Substitutions in a nanobody designed against 3-oxoadipate enol-lactonase 2

The target is 3-oxoadipate enol-lactonase 2 from Desulfosporosinus acididurans, possibly represented here by a single domain. The binder is a 118-residue nanobody, numbered sequentially rather than by an antibody scheme.

Target sequence: MPTVKVEDITMYYEFHGEKNANSLVIIPGLGTDLTVYKEIINQLSEEFKVLAFDNRGSGRTDKPDIIYTIEMMANDTAKLIRAVGVNRGNILGISLGGRIALGSLL

Starting binder sequence: QVQLQESGGGLVQAGGSLRLSCAASAALSDLGYVGWYRQAPGKERAAAAAAYKNGITRAADSVKGRFTISRDNAKNTVYLQMNSLKPEDTAVYYCAAERILDAFPLYWGQGTQVTVSS

The site on the target consists largely of loops (I27 to T32, G57, S58, K63 to T69, and S95), along with the helical residues V36, Y37, I70, M73, R99 and I100. All structures and effects described here are computational predictions, and real binding may differ.

In the starting design, binder CDR2 lies against target L30, G31, G57 and K63 to Y68, while CDR3 reaches target T32, S95, L96 and R99. This design is the first lead. Each trial makes substitutions in the current lead and is compared with it.

Trial 1 combines D102L and A103L in CDR3, and computed binding goes down. Binder D102 hydrogen-bonds to target S95 through its backbone, and A103 grazes the same serine. The variant cannot be placed reliably on the target. Two leucines may suit this polar spot poorly, although their effects cannot be separated.

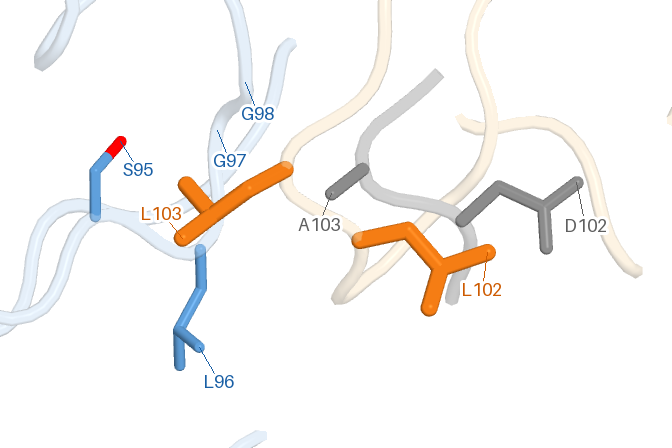
D102L and A103L beside target S95 to G98, with old side chains in gray, new ones in orange and target residues in blue. Dashes in these pictures mark polar contacts in a single prediction; the text goes by what most predictions agree on, which may be fewer bonds.

In trial 2, R99K and L106I in CDR3 are predicted to be neutral. Binder R99 has a backbone hydrogen bond to target S95, whereas the lysine makes no consistent contact. Binder I106 packs against target R99, which the leucine only brushes. The binder's K53 also loses its packing on target G31, and its E98 loses a hydrogen bond to target S95. Gains and losses may offset each other, and the current lead stays.

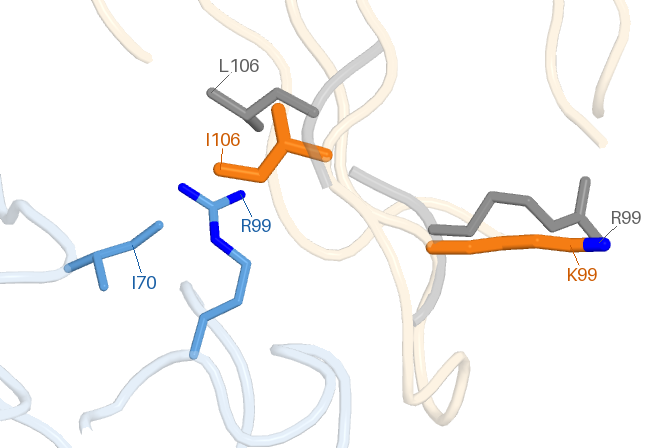
L106I and R99K in the binder, with target I70 and R99.

Trial 3 pairs K53T in CDR2 with I100V in CDR3, and predicted affinity is essentially unchanged. The threonine replaces the lysine's packing on target G31 with a hydrogen bond to its backbone. The shorter valine gives up the isoleucine's packing on target T32 and its backbone bond to S95. Neither substitution is kept.

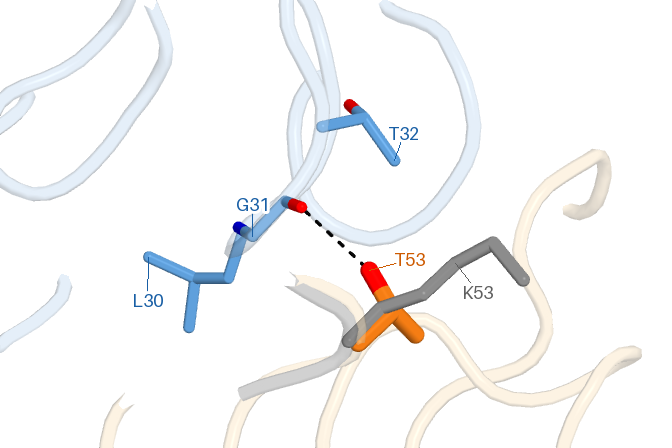
K53T beside target L30, G31 and T32.

Trial 4 introduces P105Y in CDR3, and predicted affinity rises. Both residues pack on target R99, so the contacts that change lie elsewhere. Binder E98 leaves target S95 and L96 to pack on L30 and hydrogen-bond to its backbone. Binder F104 gains target I27, while binder K53 loses G31. Removing the proline's backbone constraint plausibly lets CDR3 settle differently. This variant becomes the current lead.

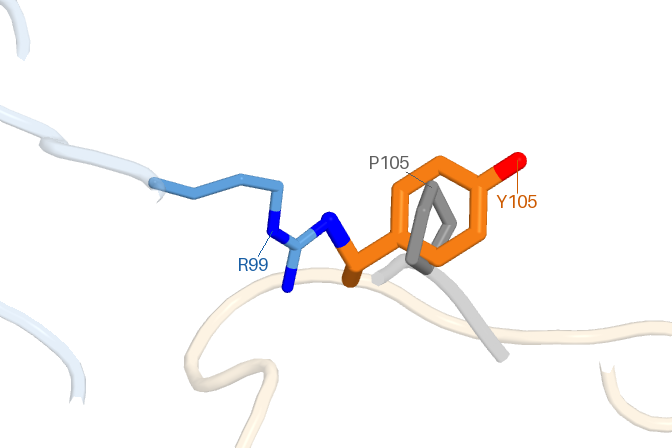
P105Y beside target R99.

With L101Y and F104W in CDR3, trial 5 sees computed binding go down. Binder L101 packs on target L96 and shares a backbone hydrogen bond with G97, but the tyrosine rests on target Y37 instead. Binder F104 occupies a hydrophobic patch formed by target I27, I70, M73, A74 and A101. Tryptophan keeps most of it, trading A101 for T77 and L105. The extra bulk may displace the loop, and the pair is dropped.

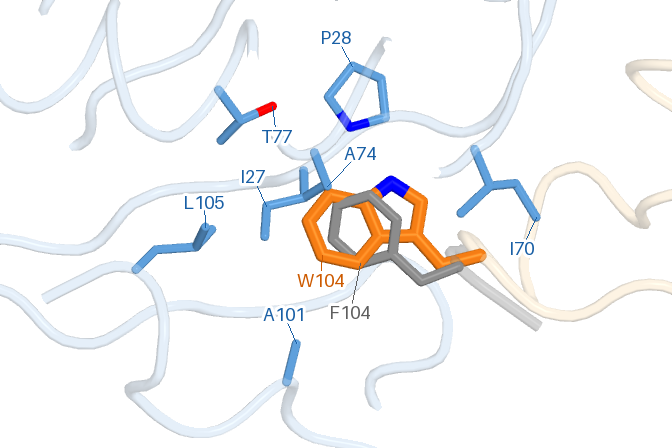
F104W with target I27, P28, I70, A74, T77, A101 and L105.

Trial 6, Y33P in CDR1 with Y52F in CDR2, is predicted to be strongly deleterious. Both binder tyrosines pack on target L30, and Y52 also contacts G31 and Y68, hydrogen-bonding to the latter's backbone. No dependable binding mode emerges for the variant. Phenylalanine lacks the hydroxyl, and proline shortens the side chain while constraining the backbone, so either could be responsible.

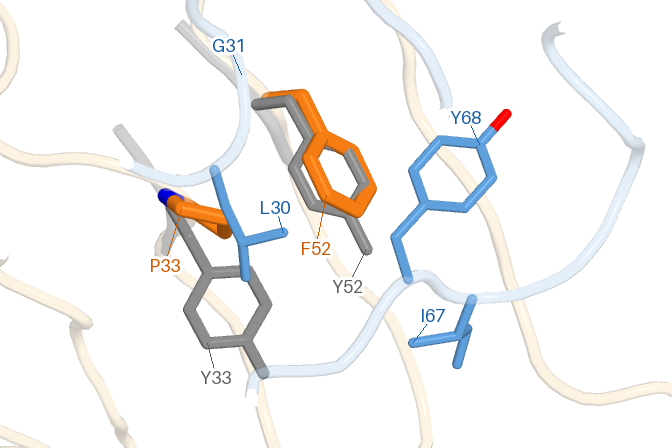
Y52F and Y33P overlaid on the earlier design's pose, with target L30, G31, I67 and Y68.

Trial 7 makes R58M in CDR2 and F104L in CDR3, and predicted affinity falls. Binder R58 hydrogen-bonds to the backbone of target K63, P64 and I66, bonds to Y68, and forms a salt bridge with D65. Methionine packs along the same loop but supplies none of these polar interactions, a likely cost. The leucine retains most of the hydrophobic patch. Binder D102 gains a salt bridge to target R99 and binder I56 loses target K63. The current lead is unchanged.

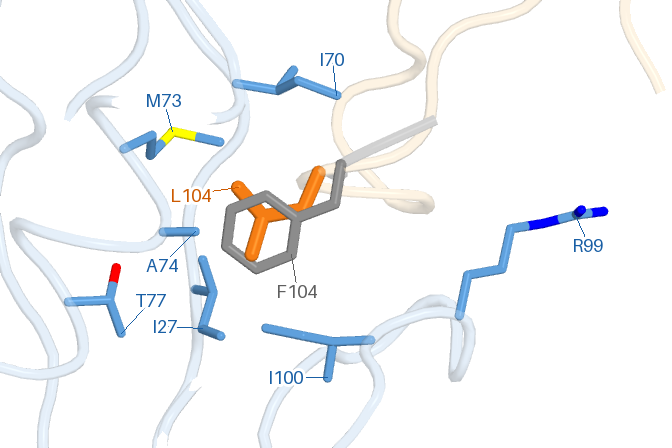
F104L with target I27, I70, M73, A74, T77, R99 and I100.

In trial 8, F104T alone is predicted to be deleterious. The threonine leaves the hydrophobic patch and only skims target R99. Losing the phenylalanine's packing with no apparent compensation may explain the decline.

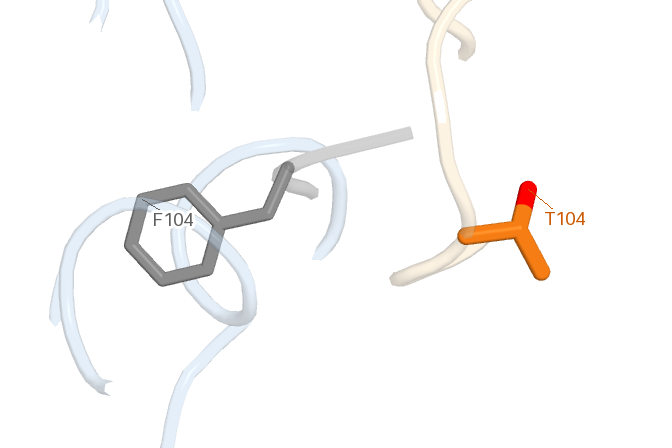
F104T, with the old binder overlaid on the new pose and no target residue near enough to draw.

Trial 9 places K53D and R58D in CDR2, and computed binding drops sharply. In the current lead, binder K53 packs on target T32 and binder R58 grips the loop around target D65. The variant's position on the target is uncertain. An aspartate at 58 cannot reproduce arginine's hydrogen bonding and would be expected to repel D65, though K53D may also contribute.

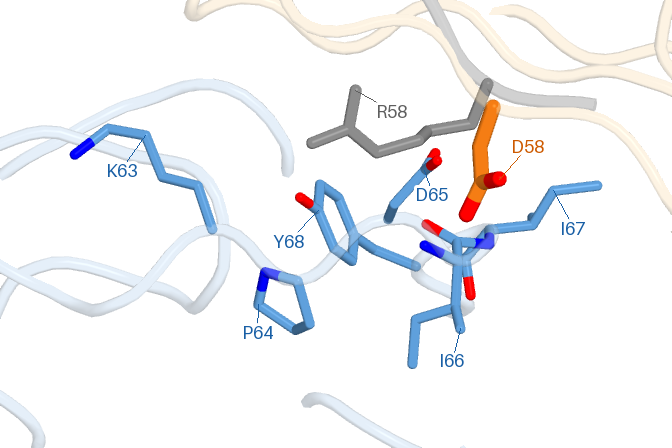
R58D overlaid on the earlier design's pose, with target K63 to Y68.

For trial 10, G32F in CDR1 joins F104I in CDR3, and predicted affinity falls steeply. Binder G32 lies just within reach of target L30 and G31, where a phenyl ring may not fit, and the isoleucine removes the ring that covers the hydrophobic patch. With no reliable complex to inspect, the cause remains open.

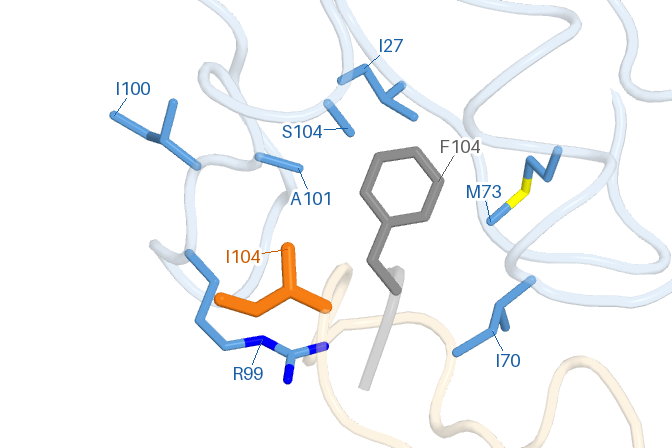
F104I overlaid on the earlier design's pose, with target residues including I27, I70, M73 and A101.

Trial 11 tests F104E, and computed binding goes down. The glutamate abandons the hydrophobic patch, where burying a charge would presumably be costly, and packs on target R99. Binder E98 also loses its bond to the target L30 backbone, and binder L106 loses target I70.

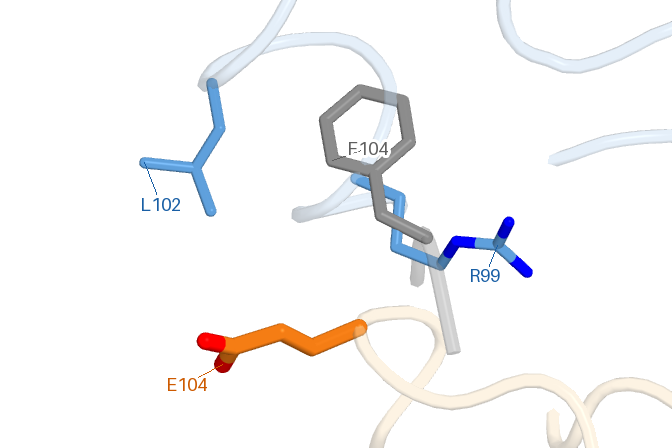
F104E near target R99 and L102, with the old binder overlaid on the new pose.

A59S in CDR2, trial 12, is predicted to be neutral. Alanine and serine alike make only glancing contact with target I67, so the added hydroxyl appears to find no partner. It is not carried forward.

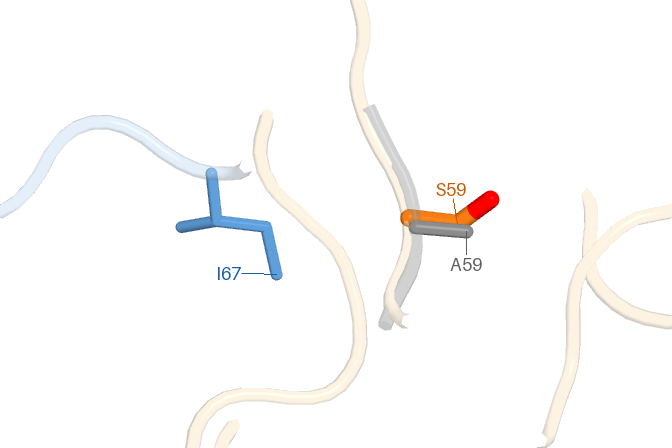
A59S beside target I67.

Trial 13 makes Y33T, and predicted affinity falls a long way. Binder Y33 packs on target L30, whereas the threonine variant has no well-defined placement. Together with the proline result, this suggests that position 33 needs a side chain long enough to reach that leucine.

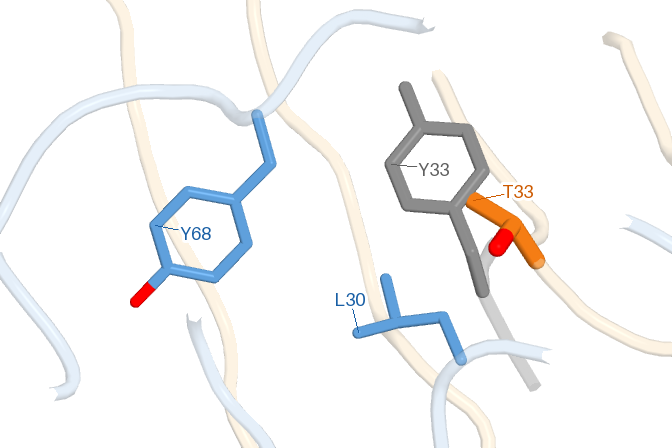
Y33T with target L30 and Y68.

In trial 14, I56Y in CDR2 is predicted to be highly deleterious. Binder I56 rests against target K63, and with tyrosine the complex is no longer predicted with confidence. A large, rigid ring may fit poorly between the neighboring loops.

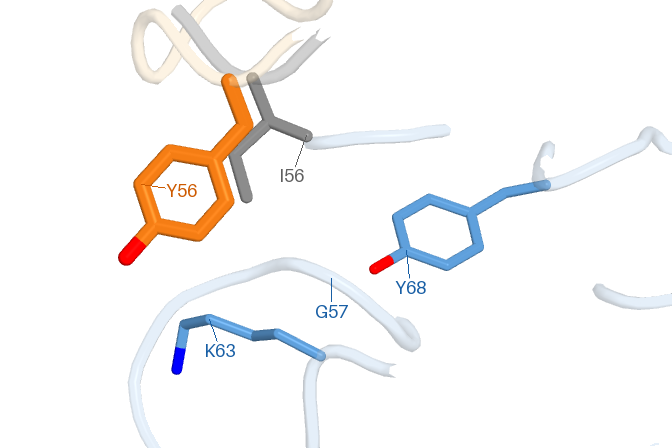
I56Y with target G57, K63 and Y68.

Trial 15 combines G32I and I100L, and computed binding goes down. Binder I32 packs on target G29 and T32, where glycine only grazed L30 and G31. Binder I100 packs on target T32 and bonds through its backbone to Y37, while the leucine loses both interactions and packs on V36 and Y37. Binder F104 also loses target A101. The new packing apparently does not repay these losses, and the pair is discarded.

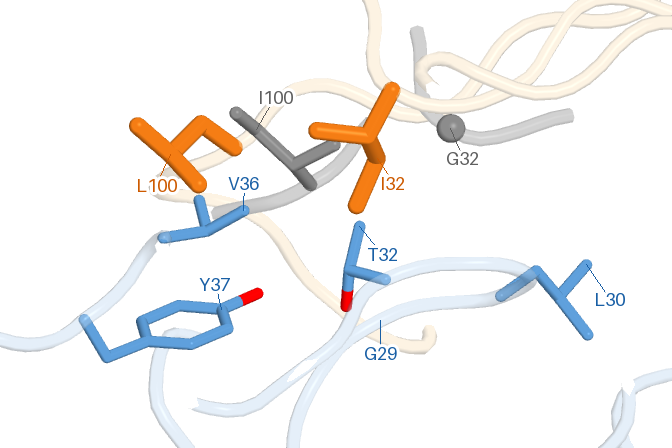
I100L and G32I with target G29, L30, T32, V36 and Y37.

With K53R and F104G in trial 16, predicted affinity rises. The arginine only brushes target G31, T32 and V36, whereas the lysine packed on T32. The glycine keeps just a faint contact with target I70 and M73, and binder D102 gains a salt bridge to target R99. These contacts explain the gain poorly. Glycine may allow a loop conformation unavailable to the other replacements at 104, but its effect is not separated from that of K53R. Both enter the current lead.

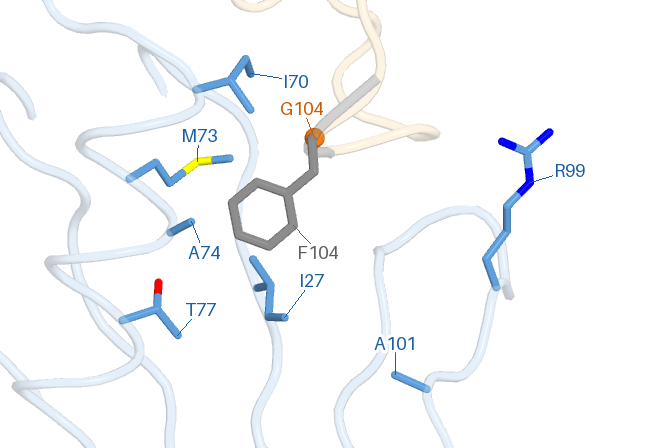
F104G with target I27, I70, M73, A74, T77, R99 and A101.

Trial 17, I56H with L101S, is predicted to be deleterious. The histidine still packs on target K63. The serine keeps the leucine's backbone bond to target S95 and adds one to G97, but loses the packing on L96. Binder I100 picks up target L96, and binder A103 picks up I27. The contacts offer no clear cause, although both substitutions make a hydrophobic residue polar. Neither is retained.

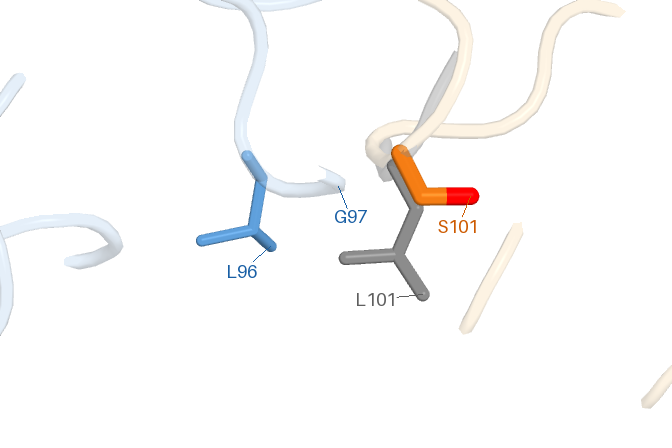
L101S beside target L96 and G97.

Trial 18 introduces Y33M and D102E, and computed binding goes up. Methionine preserves the tyrosine's packing on target L30, consistent with a need for reach rather than aromaticity. The glutamate loses the aspartate's salt bridge to target R99 and has no persistent contact. The contacts do not account for the improvement, and neither substitution can be credited alone. Both are kept.

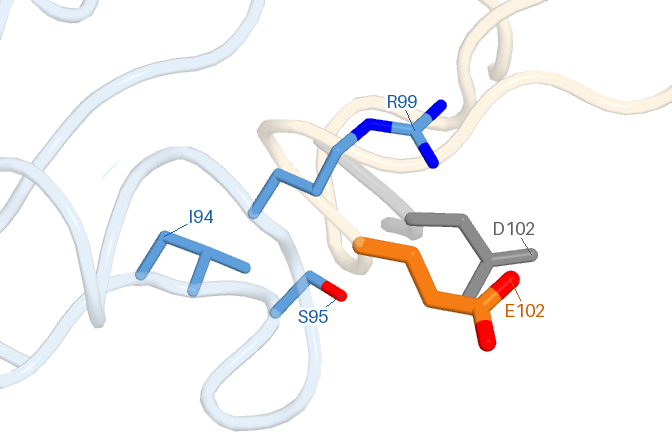
D102E near target I94, S95 and R99.

The best design overall carries Y33M, K53R, D102E, F104G and P105Y. Its predicted binding is far better than that of the starting design, and its interface is modelled with confidence.

Final binder sequence: QVQLQESGGGLVQAGGSLRLSCAASAALSDLGMVGWYRQAPGKERAAAAAAYRNGITRAADSVKGRFTISRDNAKNTVYLQMNSLKPEDTAVYYCAAERILEAGYLYWGQGTQVTVSS

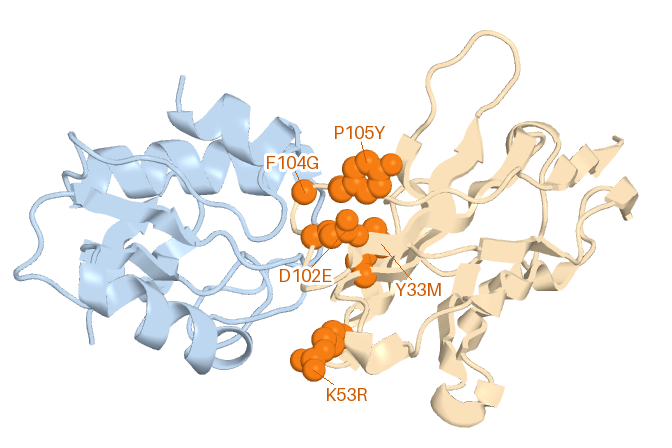
The final complex, with the target in pale blue, the binder in pale orange and side chains that differ from the start as orange spheres.

The predictions favor a binder that holds two target loops. At target K63 to Y68, binder R58 provides a long, cationic hydrogen-bond donor, binder K64 adds a salt bridge to D65, and binder I56 and A47 pack on K63 and I67. At target G29 to T32, the favored residues are a long side chain with nonpolar surface at binder 33, tyrosine at 52 bridging L30 and Y68, and E98 bonding to the L30 backbone. Binder R53 and I100 pack on target T32, binder N54 bonds to the backbone of target G57, and binder L106 covers target I70.

In CDR3, the predictions prefer tyrosine to proline at 105, and filling the hydrophobic patch from 104 is not essential, since the best design has glycine there alongside R53. They argue against short residues at 33, rings at 56, and threonine or glutamate at 104. Replacing R58 or enlarging G32 also appears unfavorable, although these changes were tested only in combination with others.